Shaping a minibinder against a Prochlorococcus enzyme

The target is nucleoside 2-deoxyribosyltransferase from Prochlorococcus. Its site combines helices and loops, with aromatic side chains beside charged and polar ones.

Target sequence: MKKKLYLANSYGFSKQTKKLLPEFIKIFQDLNIEVYEPFERTKHLINNKNYWAYEIAKTNFKDLNSCDCIFAIVNGNPPDEGVMVEIGIATALKKEIFLFRDDFRNCADSDQYPLNLMLFVGISKKNWQKNYFETLEDIKNPKKNFLKWAEWKK

Starting binder sequence: HQAELEYHKRDVRQREKELKDIAEPLADMNPAFARLKQVPSLTMGEIDALLAQAENFTPEELLHLHQFRKDFVYYQQAKRRYEAVAAQ

Computed backbone of the complex, before any changes:
Amino acid sequence: MKKKLYLANSYGFSKQTKKLLPEFIKIFQDLNIEVYEPFERTKHLINNKNYWAYEIAKTNFKDLNSCDCIFAIVNGNPPDEGVMVEIGIATALKKEIFLFRDDFRNCADSDQYPLNLMLFVGISKKNWQKNYFETLEDIKNPKKNFLKWAEWKK
Amino acid sequence: HQAELEYHKRDVRQREKELKDIAEPLADMNPAFARLKQVPSLTMGEIDALLAQAENFTPEELLHLHQFRKDFVYYQQAKRRYEAVAAQ
């Protein structure tokens, strides 16, 4: 059975950032991971449904619940609110949580974590850096937790 | 001081680019949004004038326009931070 990954992002609003999504998706597919990208999954709902905003949110929630992990792009200052909510949902559902940030802007609210502290409670008090990636190459770092999780067979 | 000023200047430039990158597909969907690409001269009033005409736009256009407005608020805040540091 393929592992399933929810790719939480706000990249789909911009042509320039949307171009980056295929690079992430290729990394995951090369690791035999099924990717749920919310903009592609929900684009048919926007103009076809009464209460389309609710139906998008409901679909994203169902997709996240069906996945084994969330991989969240947390660029921005602050990061996208919807992405942050989805990380909270994943925390409550005890999914694996991976964070990607290559934004130079500091939006930490303490000296202990690089972002709002609630984003880390579902990861680890001390070892969160192994679930935190600042480059595409770092995602494939064998000393970090994403590649270990992706290759784990049990 | 100089490092702090350069940080805030870079932040403003980054947010300006992010707004232009959102405005580009929005303008492609509807020429009514072409003005939004001129971010440095844009006012919140101009954005709110478009939102006041919400019935004239598709849900997809409104979704992008609301995202743009949200990011524009943060852009204005970043400009104020830069100006405050530059005035020291």
């Amino acid at each position: 059975m393929k592992k399933k990954l929810y790719l939480a992002n706000s990249y789909g609003f911009s042509k320039q950032t949307k171009k980056l999504l295929p690079e992430f998706i290729k990394i995951f597919q090369d690791l035999n991971i099924e990717v749920y990208e919310p903009f592609e999954r929900t684009k048919h709902l926007i103009n076809n449904k009464n209460y389309w905003a609710y139906e998008i949110a409901k679909t994203n929630f169902k997709d996240l619940n069906s996945c084994d992990c969330i991989f969240a792009i947390v660029n921005g200052n602050p990061p996208d609110e919807g992405v942050m909510v989805e990380i909270g949902i994943a925390t409550a559902l005890k999914k694996e949580i991976f964070l990607f940030r290559d934004d130079f802007r500091n939006c930490a609210d303490s000296d202990q974590y690089p972002l709002n502290l609630m984003l880390f409670v579902g990861i680890s008090k001390k070892n969160w850096q192994k679930n935190y990636f600042e480059t595409l190459e770092d995602i494939k770092n064998p000393k970090k937790n994403f590649l270990k999780w992706a290759e784990w067979k049990k | 001081h100089q490092a702090e000023l350069e940080y805030h200047k870079r932040d403003v430039r980054q947010r300006e680019k992010e707004l232009k990158d959102i405005a580009e597909p929005l303008a492609d969907m509807n020429p009514a949004f072409a003005r939004l690409k001129q971010v440095p001269s844009l006012t919140m009033g101009e954005i709110d004038a478009l939102l006041a005409q919400a019935e004239n736009f598709t849900p997809e256009e409104l979704l992008h326009l609301h995202q743009f407005r949200k990011d524009f608020v943060y852009y204005q805040q970043a400009k104020r931070r830069y100006e405050a540091v530059a005035a020291q």

The 88-residue binder meets this site with helices 1 and 4. All structures and binding changes here are computed by a model, not measured. Each step mutates the working design, the best so far, and is compared with it.

What happens with D21S in helix 1 and L63T in helix 4? The predicted loss is large. Serine trades contact with target Q16 for a backbone hydrogen bond to target K15. Leucine touched target F13 and W52, but the smaller threonine reaches only F13. Either mutation could be responsible.

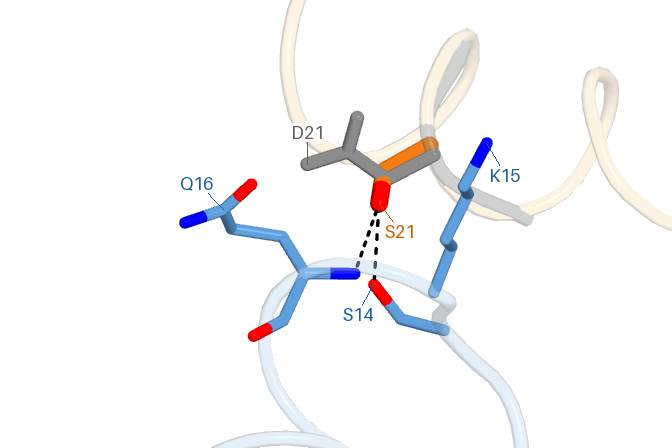
D21S near target S14, K15 and Q16, with the old side chain gray, the new one orange and target residues blue. Each close-up shows one of several predicted models, with close polar atoms joined by dashes; the text counts only contacts that most of the models share.

How does P25E in helix 1 fare? It brings a predicted gain and joins the working design. Proline only grazed target F13 and K15, whereas glutamate forms a salt bridge with target K18, and binder I22 settles against F13. An acid plausibly suits these lysines, and removing proline may also help the helix.

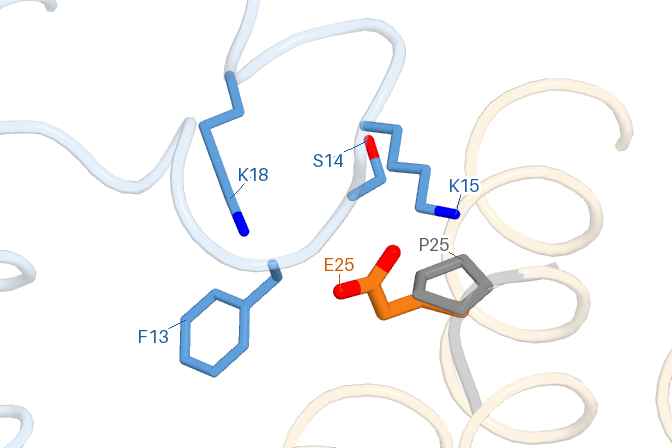
P25E beside target F13, S14, K15 and K18.

What about E18A in helix 1 with E60D in helix 4? The predicted effect is negative. Alanine escapes the like charge of target D103 but gives up a salt bridge to target R105. The shorter acid at 60 still touches target I46, so the missing bridge is a possible cause, though contacts also shift at binder I22 and E25.

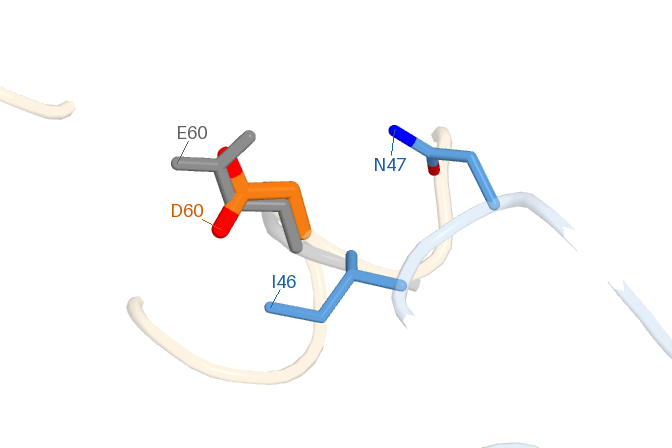
E60D beside target I46 and N47.

Do R15S in helix 1 and L63I help? They give a large predicted loss. Serine drops arginine's hydrogen bond to the backbone of target N77, and binder D11 loses its salt bridge to target R105. Isoleucine keeps target F13 and W52 and adds I46, which points suspicion toward the polar changes without proving it.

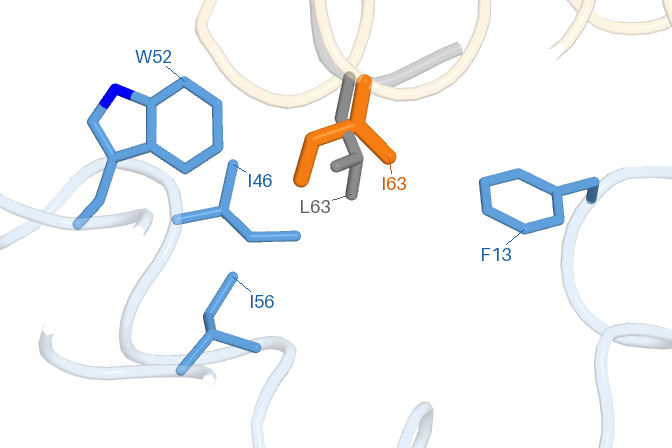
L63I among target F13, I46, W52 and I56.

What do H64F and V73A, both in helix 4, bring? The predicted effect is positive, and both are carried forward. Like histidine, phenylalanine rests against target F13, and its more hydrophobic ring may be the better partner. Position 73 has no stable target contact either way, though its contribution cannot be separated. Meanwhile, binder E25 leaves target K18 and hydrogen bonds to the backbone of target K15.

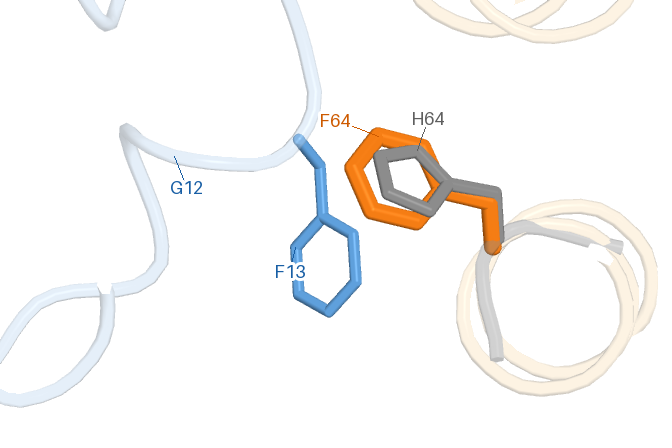
H64F beside target G12 and F13.

How does helix 1 take D11P and E18F? The predicted loss is large, and the binder can no longer be placed reliably. Both original acids formed salt bridges with target R105, which neither replacement can do. Proline may also disrupt the helix.

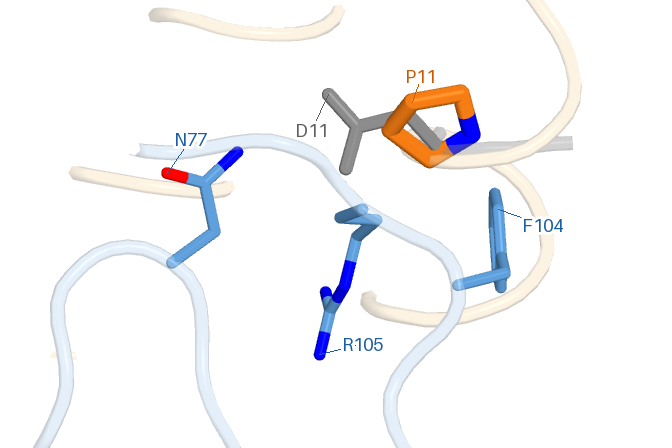
D11P laid onto the earlier design's pose, near target N77, F104 and R105.

What follows from R15Q with Q53K in helix 3? There is a predicted gain, and the working design takes both. Glutamine keeps the hydrogen bond to the backbone of target N77 while removing a positive charge near target R105, probably easing repulsion. New hydrogen bonds link binder D11, Q67 and Y74 to target N77, D80 and E81, respectively. Position 53 makes no lasting target contact, but could contribute indirectly.

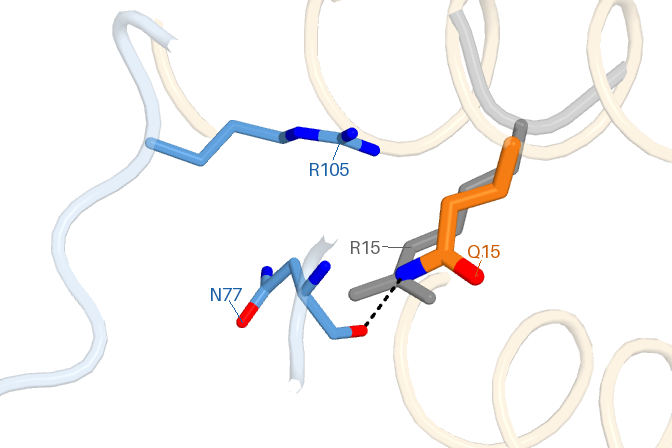
R15Q beside target N77 and R105.

And Q15V, together with R81K in helix 4? This step gives a predicted loss. Valine's side chain cannot hydrogen bond to target N77 and only brushes target R105. Position 81 loses just a faint contact with N77, so the change at 15 seems the likelier cause.

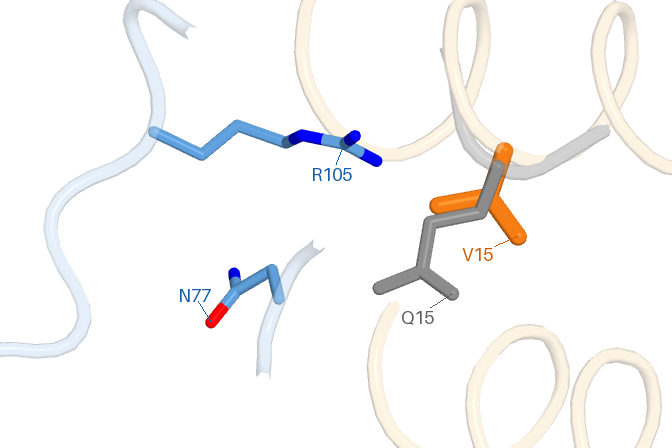
Q15V beside target N77 and R105.

How does K70H in helix 4 compare? Its predicted effect is strongly negative. Lysine formed salt bridges with target D80 and E81, while the shorter, mostly neutral histidine touches and hydrogen bonds to E81 alone. This acidic pair appears to need a full positive charge within reach.

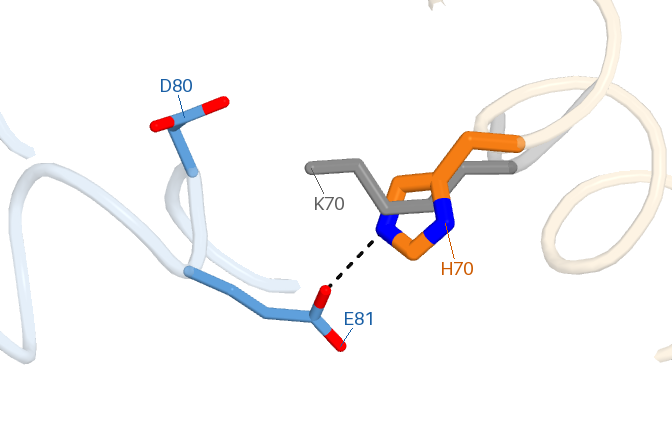
K70H beside target D80 and E81.

What comes of D11E with F64M? A large predicted loss follows. The longer acid still hydrogen bonds to target N77 but loses the salt bridge to target R105, so keeping a charge need not keep its pairing. Methionine scarcely reaches target F13, which binder I22 also leaves. Both changes may matter.

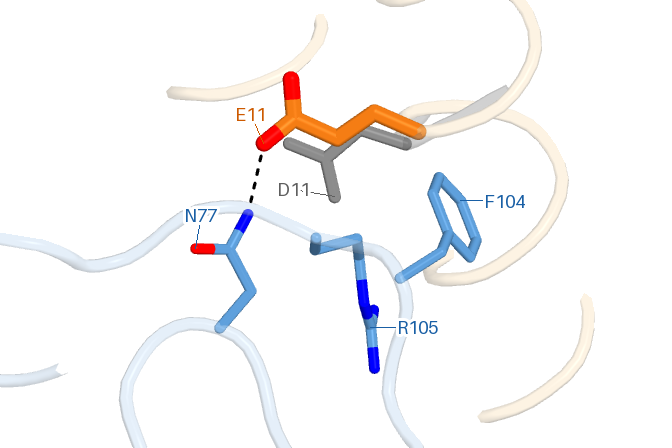
D11E beside target N77, F104 and R105.

What does F64L do alone? The predicted effect is strongly negative. Leucine still touches target F13, but binder I22 loses that contact, binder E25 loses a salt bridge to target K15, and binder Q67 its hydrogen bond to target D80. Hydrophobicity alone seems insufficient, and the ring's shape may help seat both helices.

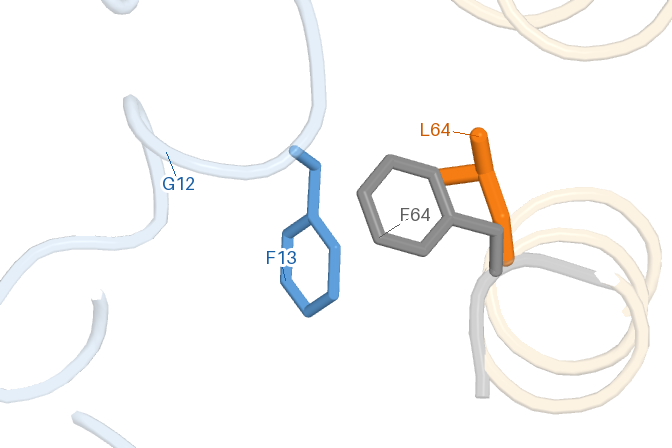
F64L beside target G12 and F13.

Where do D11Q and E25V lead? They lead to a large predicted loss, with no dependable model of the complex. The original acids paired with target R105 and K15, respectively. Neutralizing both plausibly loosens helix 1, but the new contacts are unknown.

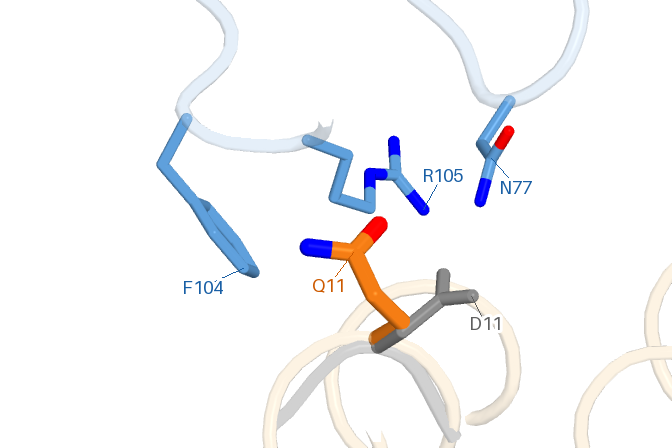
D11Q laid onto the earlier design's pose, near target N77, F104 and R105.

What if those positions take D11Y and E25D? The predicted loss is again large. Tyrosine hydrogen bonds to target N77 and lies against target R105, but has no charge to pair with it. Aspartate keeps the hydrogen bond to the backbone of target K15 without the salt bridge. Contact alone apparently does not replace charge pairing, although neither mutation is isolated.

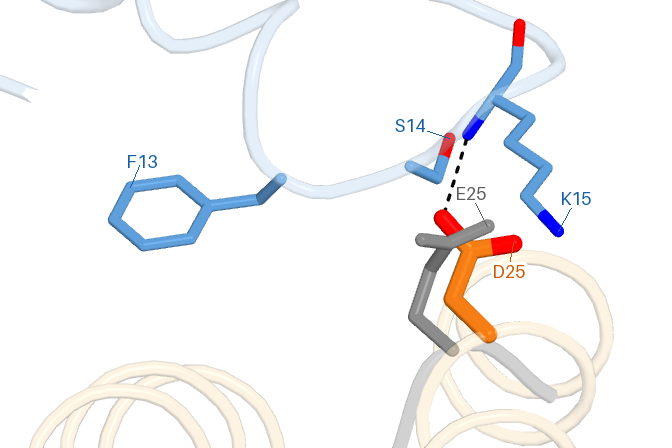
E25D beside target F13, S14 and K15.

How do R10W in helix 1 and E60Q perform? Their predicted effect is negative. Tryptophan meets target F104 as arginine did, but binder Q14 loses its contact there, perhaps crowded by the bulky ring. At 60, contact with target I46 becomes marginal.

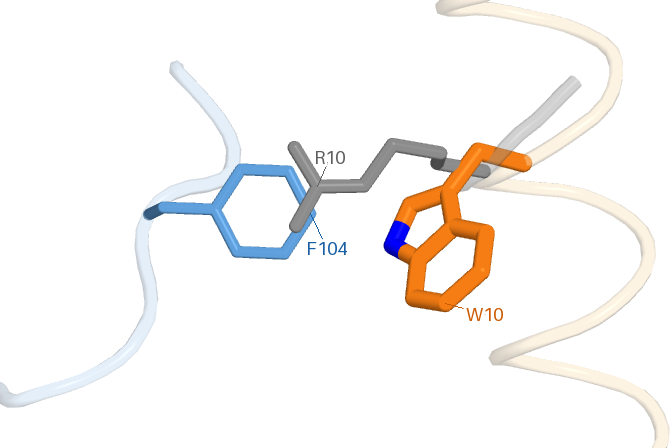
R10W beside target F104.

Does helix 4 benefit from L63F and Q67M? The result is a large predicted loss. Phenylalanine still meets target F13 and W52, while methionine keeps F13 but forfeits glutamine's hydrogen bond to target D80. Binder P59 leaves target I46, and binder Y74 loses its hydrogen bond to target E81. Added bulk, lost polarity or both may unsettle the helix.

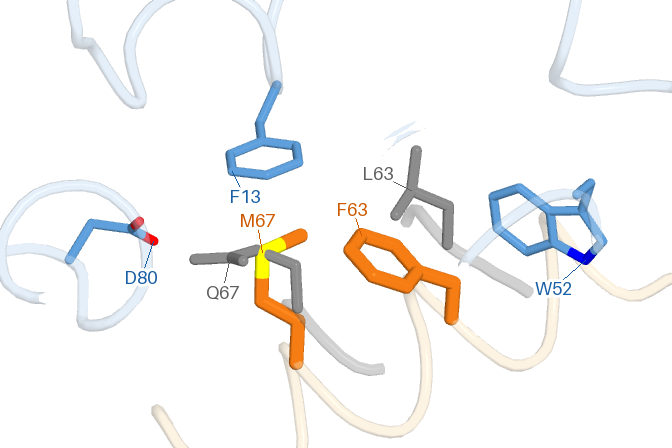
L63F and Q67M among target F13, W52 and D80.

What about P59S and F64A in the same helix? The predicted effect is strongly negative, and the binder's placement becomes uncertain. Proline lay against target I46 and W52, and phenylalanine against target F13. The small replacements probably cover too little of this hydrophobic patch.

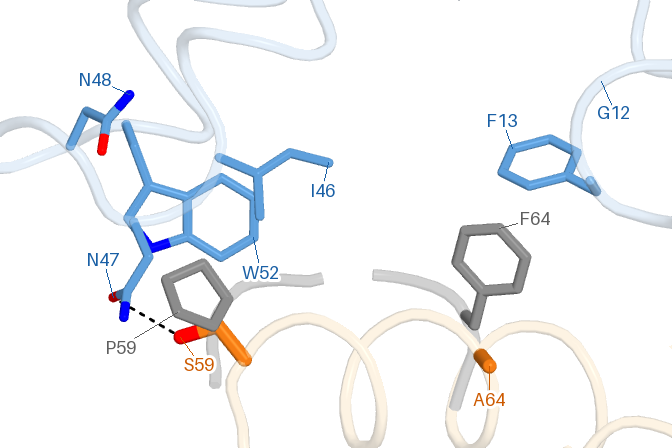
P59S and F64A laid onto the earlier design's pose, near target F13, I46 and W52.

What changes with E25Q and E60M? The predicted effect is about neutral, and the working design stays as it is. Glutamine gives up the salt bridge and hydrogen bond to target K15. Methionine keeps target I46 and adds target K43, while binder I22 and F64 gain target S14 and F39, respectively. The new packing may offset the lost polar bonds.

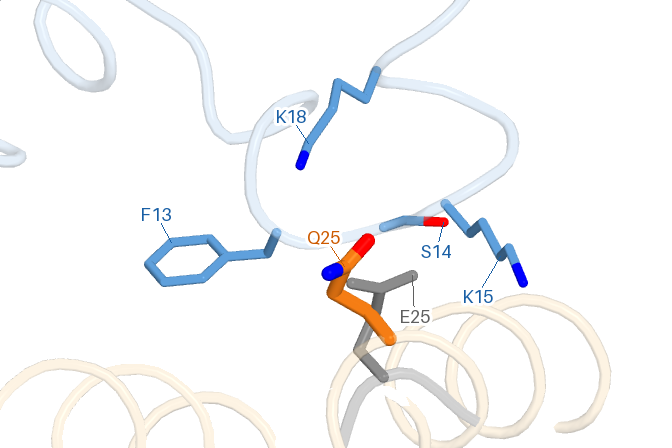
E25Q beside target F13, S14, K15 and K18.

How does P59M fare alone? It brings a predicted loss. Methionine touches target I46 and W52 just as proline did, so the contacts do not explain the result. Proline's compact, rigid ring may simply fit better.

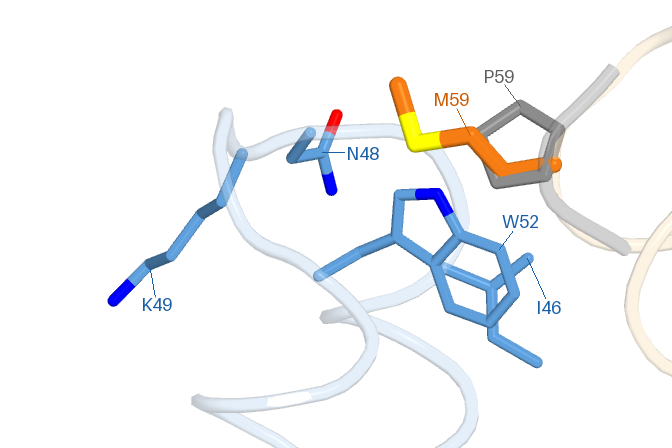
P59M beside target I46, N48, K49 and W52.

The best design overall carries R15Q, P25E, Q53K, H64F and V73A. It shows a large predicted gain over the start, and its interface is modelled with confidence.

Final binder sequence: HQAELEYHKRDVRQQEKELKDIAEELADMNPAFARLKQVPSLTMGEIDALLAKAENFTPEELLFLHQFRKDFAYYQQAKRRYEAVAAQ

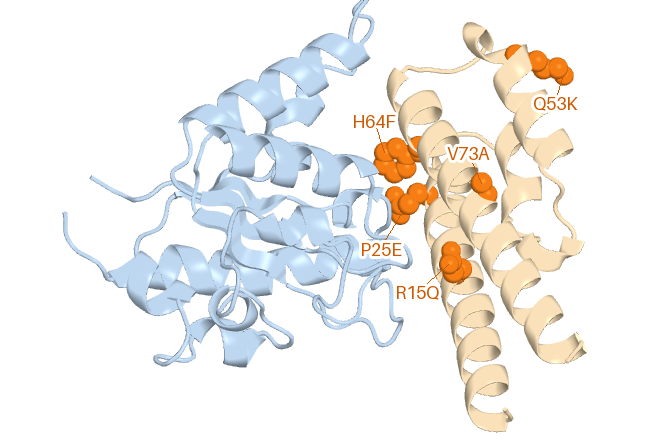
The final complex, with the target pale blue, the binder pale orange and side chains that differ from the start as orange spheres.

On binder helix 1, the predictions favor D11 and E18 facing target R105, with a neutral hydrogen bond donor, Q15, reaching the backbone of target N77. Binder Y7, R10 and Q14 cover target F104. Glutamate at 25 suits target K15, though glutamine is tolerated when paired with methionine at 60.

On binder helix 4, they favor compact P59, leucine at 63 and aromatic F64 against the hydrophobic patch of target F13, I46 and W52. Positively charged K70, flanked by the hydrogen bonding Q67 and Y74, complements target D80 and E81.

The predictions argue against replacing P59, removing the ring at 64 or weakening the charge at 70. With less certainty, because those mutations came in pairs, they also discourage replacing D11, E18 or L63, or putting a positive or short side chain at 15. Even a chemically similar substitute needs the reach and shape to keep the original interactions.